# Reshaping a minibinder for UbiX

Our target was the flavin prenyltransferase UbiX from a Chloroflexota bacterium.

Target sequence: MTNQPGLVIAVSGASGAVLTNATVHQLLKFKIPLEIVCSDYGELMWKQETDERFRDAIARWSDLGDIRVHRPDNVAAPIASGSFPTRGMAVIPCSMATVGAIASGAGHNLLHRAADVTLKEKRPLVLVPRETPLSLIHLRNLTTLAEAGATILPPDPAFYLRPQSLDDVVEALATRILYALRVVPEIDAEHAWTGANN

Starting binder: HRVNFDYPPGFSEAVKKFLRGKDLEALKAMYRYEKRPLRNFERLLKQVDPDSDEAEFLRLRIERSKANIKALEEIIAEKENS

The two are predicted to dock like this:
Amino acid sequence: MTNQPGLVIAVSGASGAVLTNATVHQLLKFKIPLEIVCSDYGELMWKQETDERFRDAIARWSDLGDIRVHRPDNVAAPIASGSFPTRGMAVIPCSMATVGAIASGAGHNLLHRAADVTLKEKRPLVLVPRETPLSLIHLRNLTTLAEAGATILPPDPAFYLRPQSLDDVVEALATRILYALRVVPEIDAEHAWTGANN
Amino acid sequence: HRVNFDYPPGFSEAVKKFLRGKDLEALKAMYRYEKRPLRNFERLLKQVDPDSDEAEFLRLRIERSKANIKALEEIIAEKENS
Repeated sequence: MTNQPGLVIAVSGASGAVLTNATVHQLLKFKIPLEIVCSDYGELMWKQETDERFRDAIARWSDLGDIRVHRPDNVAAPIASGSFPTRGMAVIPCSMATVGAIASGAGHNLLHRAADVTLKEKRPLVLVPRETPLSLIHLRNLTTLAEAGATILPPDPAFYLRPQSLDDVVEALATRILYALRVVPEIDAEHAWTGANN
Repeated sequence: HRVNFDYPPGFSEAVKKFLRGKDLEALKAMYRYEKRPLRNFERLLKQVDPDSDEAEFLRLRIERSKANIKALEEIIAEKENS
């Protein structure tokens, strides 16, 4: 167990629970403590997509490492304050409603407050928006957050790695998220283009 | 270190204390935010199997939302009357 600050991992109401799970697993292998918040629609989508309750995922993750779970209405939680140290935040997956709430500054739940703190404190904020097609309003909101310093990381498959399964795609994306969170080095032979290996 | 993932009603006393420190405009914005999804969750509850895990979650979420709305109304009234 390291004494480093932890990461905020947030789940909102978009498709992509498998990527959340893979990212949490990789982070816990690095023994990084996690502060977890799941929006109400995130809990509903988790159950619909995985047929497990979000609390069941929490139980599995708690067996793997140090996590603390916060209710989205607990606006007094430590992660709502800039004085509580974190090394960054990822929203995986990030719904377009969540993007809009953060981009406009109109967010009122803990997830939105933690994102605001992350931006204000100039810590890495990684947003994994899963939405297709995107509207102009969606694109403008994403642009606003990119201008504010967030990394916009849609879950596009890394076809150049020649994945053989969904698991390969998901694991490569999870590693890319860890890179964006500055958990792993910028250049990794697994994820760097090294030319044609013919 | 275990996490107790129960679904208790409403804001804790610590959260209520924190909210009493907020100005009236912020409290009114939070009140509108709490009210906004309630109608949708009530609609979704009618559409799901009443014996499902989804129905159980929606009932608890609706109960939480109503408790939080009541707490915000009380705190707002306190500030308007002081």

Every structure and outcome you'll meet here was computed, and none was measured at the bench.

## Variant 1

We began with aspartate in place of Glu34, lysine in place of Phe41 and leucine in place of Phe57. Glu34 had grazed the target's Asp73, while both rings lay against its Asp40 and Leu44. This binder was predicted to be a much weaker hit, with no reliable placement. Losing two rings probably stripped away useful packing.

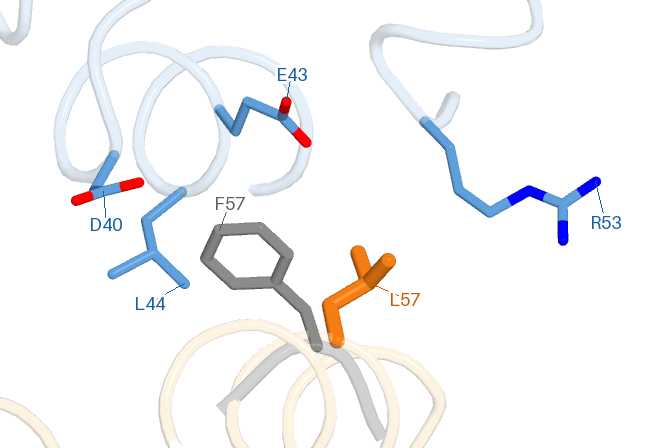
Leucine in place of Phe57, overlaid on the earlier pose near Asp40, Glu43 and Leu44, with the old side chain gray, the new orange and target residues blue. Each close-up shows one of several predicted models, with close polar atoms joined by dashes; the discussion ignores those that don't recur across predictions.

## Variant 2

Next came serine in place of Pro9, a loop residue without steady contact, and aspartate in place of Val15, which touched the target's Asn74 from helix 1. With these installed, the binder proved far inferior in the prediction. No dependable pose emerged, and either substitution could have been responsible.

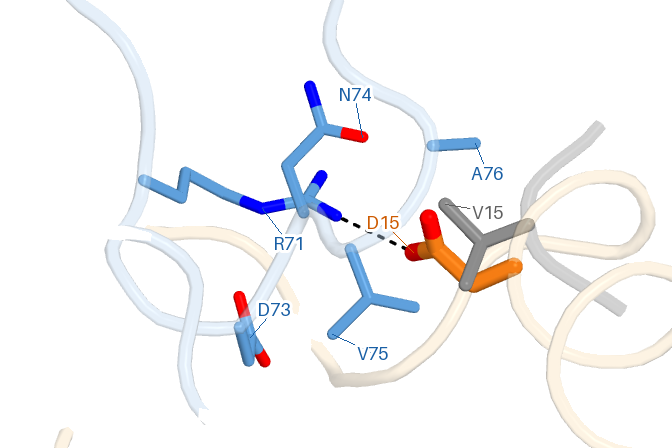
Aspartate in place of Val15, near the target's Arg71, Asn74 and Val75.

## Variant 3

Serine in place of Pro9 returned, with aspartate in place of Met30, a helix 2 residue resting on the target's Val75. What these did, basically, was sharply reduce predicted binding. The pose became uncertain. A charge beside valine may have been costly, or the loop may have needed proline's stiffness.

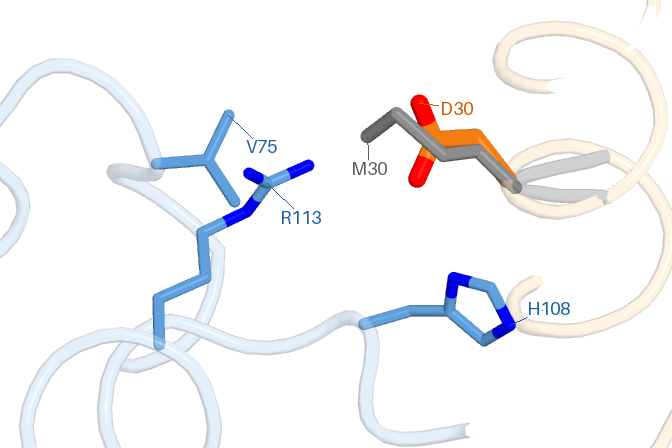
Aspartate in place of Met30, overlaid on the earlier pose near the target's Val75 and His108.

## Variant 4

On helix 3, we had leucine in place of Asp53 and glutamate in place of Arg61. The originals formed salt bridges with the target's Lys47 and Asp40, respectively. The modelled interaction suffered badly, leaving no trustworthy pose. Presumably it hurt to remove both charge pairs and aim an acid at another acid.

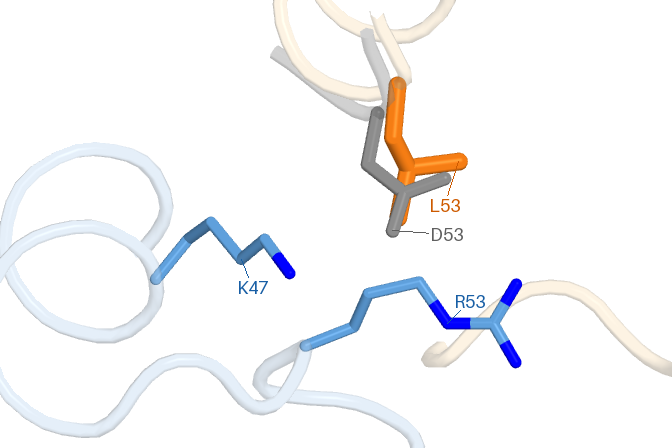
Leucine in place of Asp53, overlaid on the earlier pose near the target's Lys47 and Arg53.

## Variant 5

Now take phenylalanine in place of Leu19, lysine in place of Met30 and histidine in place of Phe57. The first two had met the target's Val75, Leu19 only faintly, and Phe57 covered its Asp40, Glu43 and Leu44. The predicted grip was far looser, and the placement doubtful. Polar groups may have suited those valine and leucine surfaces poorly.

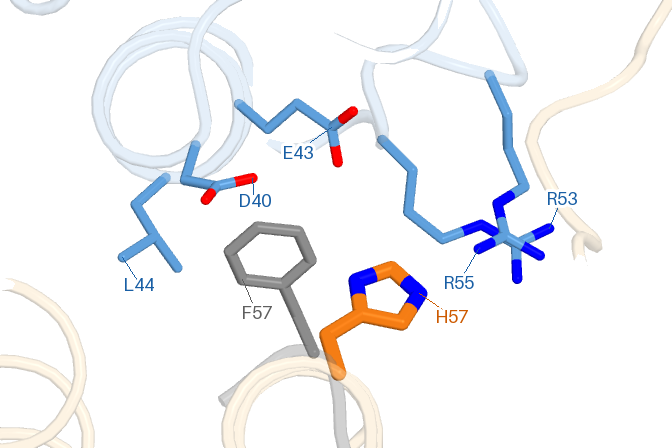
Histidine in place of Phe57, near the target's Asp40, Glu43 and Leu44.

## Variant 6

Here we had serine in place of Phe5, isoleucine in place of Leu58 and tyrosine in place of Arg64. Phe5 had touched the target's Arg55 and Val69, Leu58 met its Leu44, and Arg64 bridged its Asp40 and Asp73. The computed outcome was a large loss of binding. With no credible pose, we couldn't separate lost packing from lost charge.

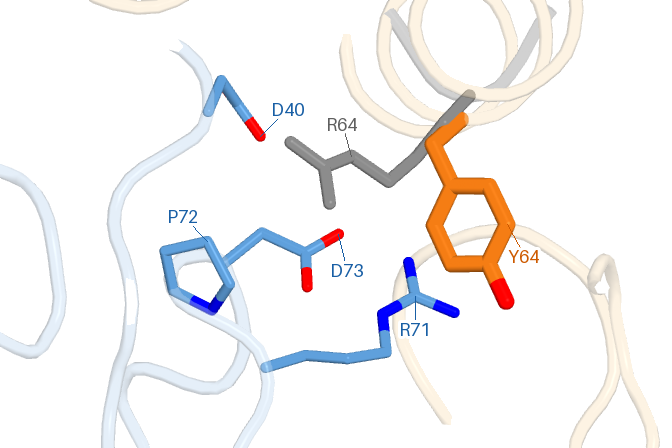
Tyrosine in place of Arg64, overlaid on the earlier pose near the target's Asp40, Arg71 and Asp73.

## Variant 7

Then came serine in place of Tyr7, valine in place of Phe18 and glutamate in place of Pro37. Tyr7 had brushed the target's Asp40 and Glu43, Phe18 lay on its Val75 and Ala76, and Pro37 made no lasting contact. This binder was predicted to be a stronger hit and became the working design.

Glu37 hydrogen-bonded to the target's Tyr41, Val18 kept the Ala76 contact, and Ser7 held nothing steadily. The new bond plausibly helped, as might removing a proline from helix 2.

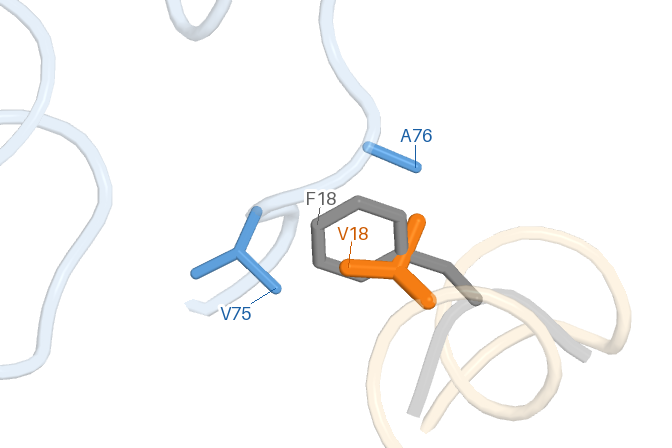
Valine in place of Phe18, near the target's Val75 and Ala76.

## Variant 8

On that background came aspartate in place of Val15, still beside the target's Asn74, and histidine in place of Phe41, which lay against its Asp40 and Tyr41. With these installed, the binder was predicted to be superior, and both were carried forward.

Asp15 formed a salt bridge with the target's Arg71 and hydrogen bonds to the backbone of Val75 and Ala76. His41 hydrogen-bonded to the target's Asp40. Both sites apparently welcomed polar partners. Notice that the same aspartate had fared badly in variant 2, so context mattered.

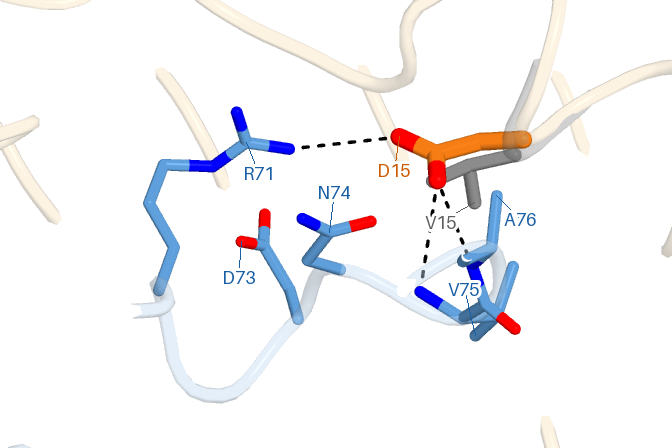
Aspartate in place of Val15, near the target's Arg71, Val75 and Ala76.

## Variant 9

Next we saw tyrosine in place of Ser7, leucine in place of Lys16 and phenylalanine in place of Val18. Ser7 had skimmed the target's Arg71, Lys16 had no regular partner, and Val18 touched its Val75 and Ala76. Basically, these substitutions reduced predicted binding.

Tyr7 leaned on Arg71, Phe18 met the same pair as valine, and Leu16 stayed free. The binder's Glu37 also came close to the target's Asp40, so repulsion may have contributed.

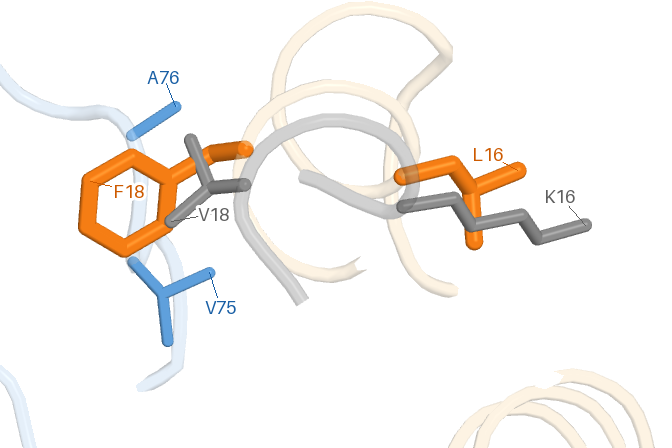
Phenylalanine in place of Val18 and leucine in place of Lys16, shown with the target's Val75 and Ala76.

## Variant 10

We then had leucine in place of Phe5, which touched the target's Arg55, and threonine in place of Ser65, which had no steady partner. The modelled interaction was essentially unaffected, and the working design stood. Leu5 reached the target's Arg55, Ile58 and Val69, while Thr65 remained unengaged. Extra contacts didn't guarantee a gain.

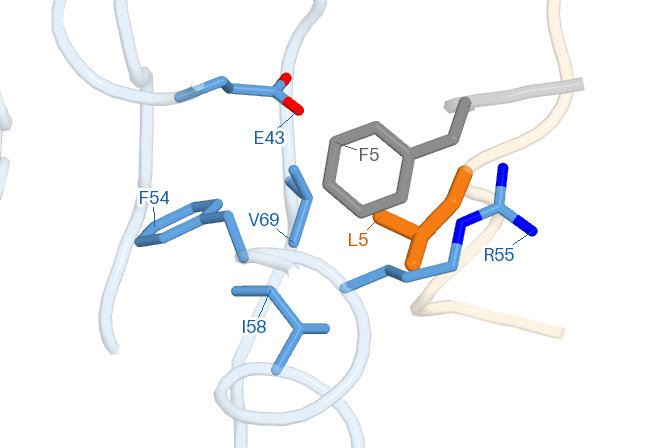
Leucine in place of Phe5, near the target's Arg55, Ile58 and Val69.

## Variant 11

Now consider proline in place of Arg2, leucine in place of Phe5 and serine in place of Asp15. Arg2 had grazed the target's Val69, Phe5 met its Arg55, and Asp15 held its Arg71 and nearby backbone. The predicted grip was tighter, and this became the working design.

Pro2 and Leu5 made no steady contact. Ser15 gave up the salt bridge but hydrogen-bonded to the target's Asn74 and Val75 backbone. Perhaps a small hydroxyl suited that loop, though serine wasn't tested alone.

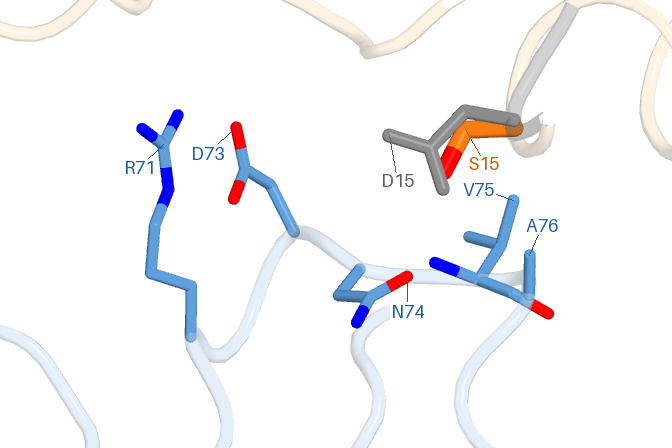
Serine in place of Asp15, near the target's Arg71, Asn74 and Val75.

## Variant 12

This one had asparagine in place of Phe11, serine in place of Met30 and lysine in place of Arg61. Phe11 had rested on the target's Asp73 and Met30 on its His108, while Arg61 bridged its Asp40 and Glu43. The outcome was a large predicted loss of binding, with no settled pose. Shrinking three contact residues may have removed too much surface.

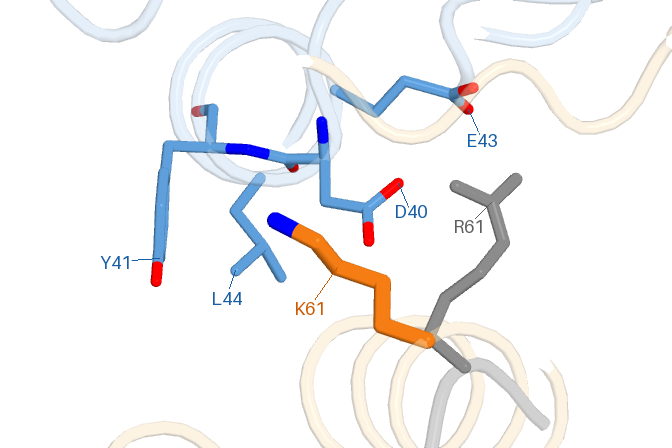
Lysine in place of Arg61, overlaid on the earlier pose near the target's Asp40 and Glu43.

## Variant 13

Next came lysine in place of Ala29, just touching the target's His108, and leucine in place of Glu54, which lay against its Leu44 and Lys47. The prediction was a much weaker hit that couldn't be placed reliably. Lysine may have crowded the interface, or the target's Lys47 may have favored an acidic neighbor.

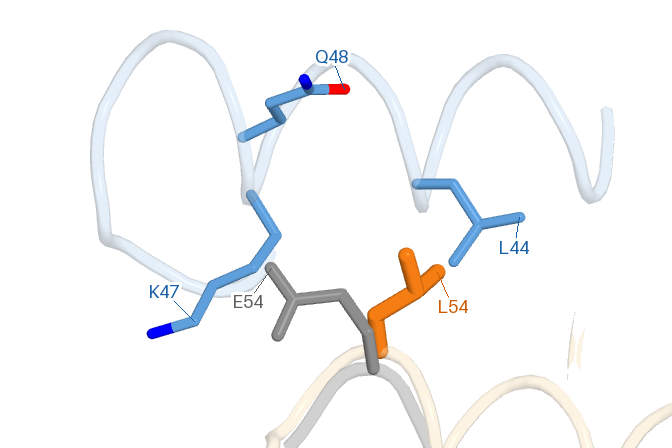
Leucine in place of Glu54, overlaid on the earlier pose near the target's Leu44 and Lys47.

## Variant 14

Here we had tyrosine in place of Ala29, glutamate in place of Leu58 and histidine in place of Arg64. The originals neighbored the target's His108, Leu44 and Arg71, respectively. With these installed, the modelled binder was far inferior and its pose unresolved. Putting a charge against the target's leucine was one plausible cause.

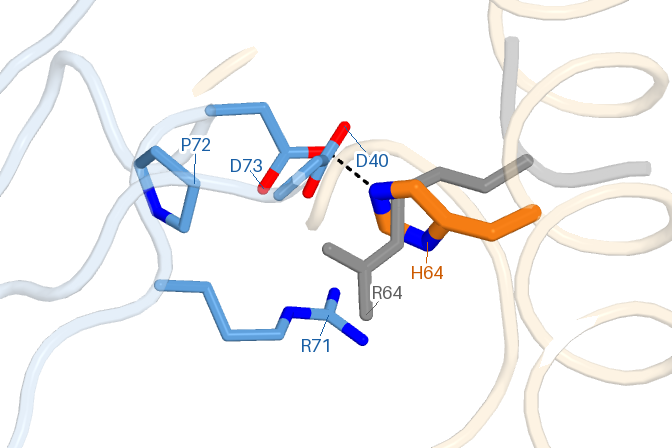
Histidine in place of Arg64, near the target's Asp40, Arg71 and Asp73.

## Variant 15

Then came tryptophan in place of Glu37, tyrosine in place of His41 and glutamine in place of Glu54. Glu37 and His41 had hydrogen-bonded to the target's Tyr41 and Asp40, respectively, and Glu54 touched its Leu44 and Lys47. What these did was cut predicted binding sharply.

Trp37 touched the target's tyrosine without a hydrogen bond. The binder's new Tyr41 kept the Asp40 bond but lost contact with that tyrosine, and Gln54 let go of Lys47. Those losses probably added up.

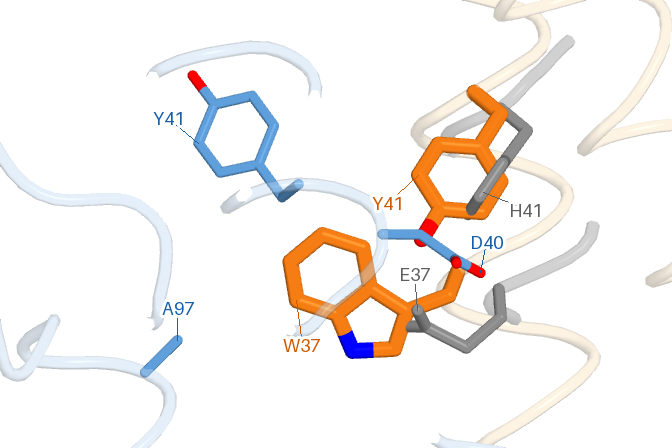
Tyrosine in place of His41 and tryptophan in place of Glu37, near the target's Asp40 and Tyr41.

## Variant 16

Now take alanine in place of Val18, which met the target's Val75 and Ala76, and glutamine in place of Met30, beside its His108. The computed interaction was about the same, so the working design stayed. Ala18 only brushed its partners, while Gln30 kept the His108 contact and hydrogen-bonded to that residue's backbone. A loss and a gain may have cancelled.

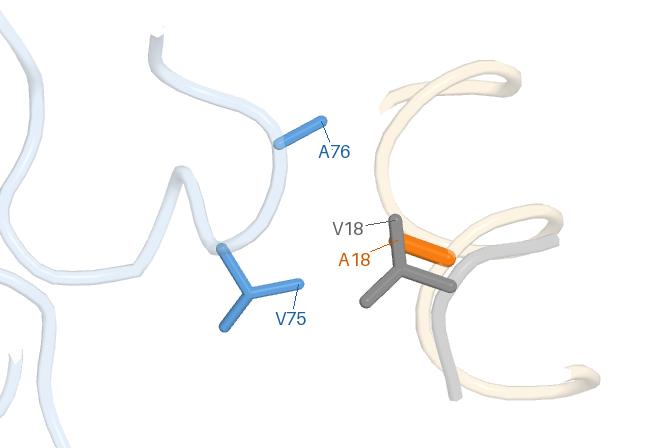
Alanine in place of Val18, near the target's Val75 and Ala76.

## Variant 17

We also had valine in place of Leu58, which touched the target's Leu44, and lysine in place of Arg61, which bridged its Asp40 and Glu43. The predicted grip was far looser.

Lys61 kept both salt bridges, but Val58 lost Leu44, and the binder's Glu37 and His41 lost their hydrogen bonds. Shorter side chains on helix 3 may have unsettled helix 2 as well.

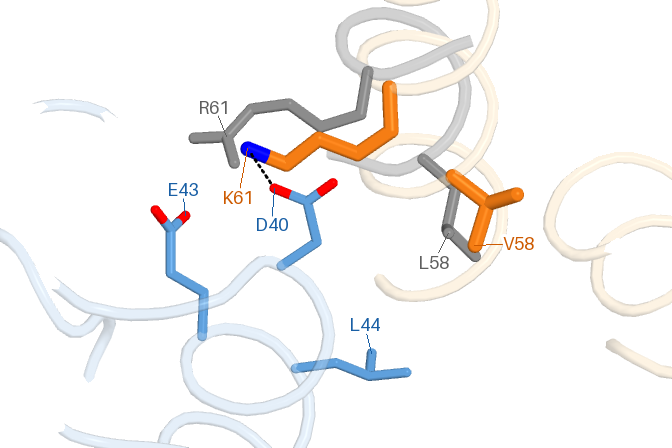
Lysine in place of Arg61 and valine in place of Leu58, near the target's Asp40, Glu43 and Leu44.

## The design we ended with

The best was variant 11, which built on variants 7 and 8. It was predicted to bind far better than the start, with a confidently modelled interface.

Final binder: HPVNLDSPPGFSEASKKVLRGKDLEALKAMYRYEKRELRNHERLLKQVDPDSDEAEFLRLRIERSKANIKALEEIIAEKENS

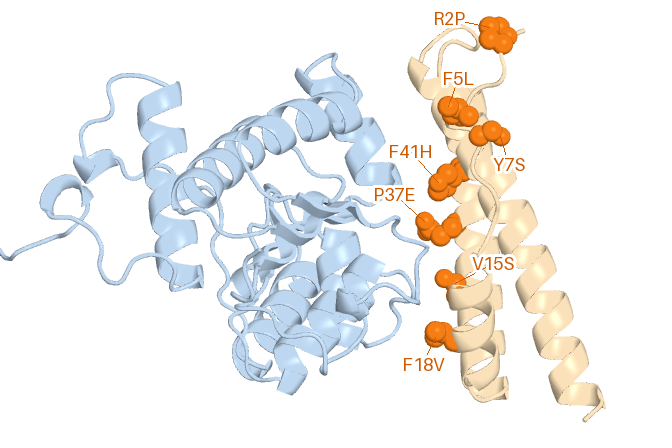
The final complex, with the target pale blue, the binder pale orange and side chains that differ from the start as orange spheres.

So what did this target want? Remember that substitutions always came in groups, so single positions were hard to judge. On the binder's helix 3, the predictions favored Phe57 and Leu58 against the target's Leu44, Arg61 facing its Asp40 and Glu43, and acids at 53 and 54 beside its Lys47. Every variant that altered those positions, or Arg64, fared much worse.

On helix 2, they favored hydrogen-bonding side chains: Glu37 for the target's Tyr41, and His41 for its Asp40. Binder position 30 accepted methionine or glutamine, both long and neutral. On helix 1, they favored a small polar residue at 15 and a compact hydrophobic one at 18, facing the target's loop from Asn74 to Ala76.

The predictions argued against charge at binder position 30, bulk at 29, loss of Pro9, and even conservative-looking substitutions on the contact face of helix 3.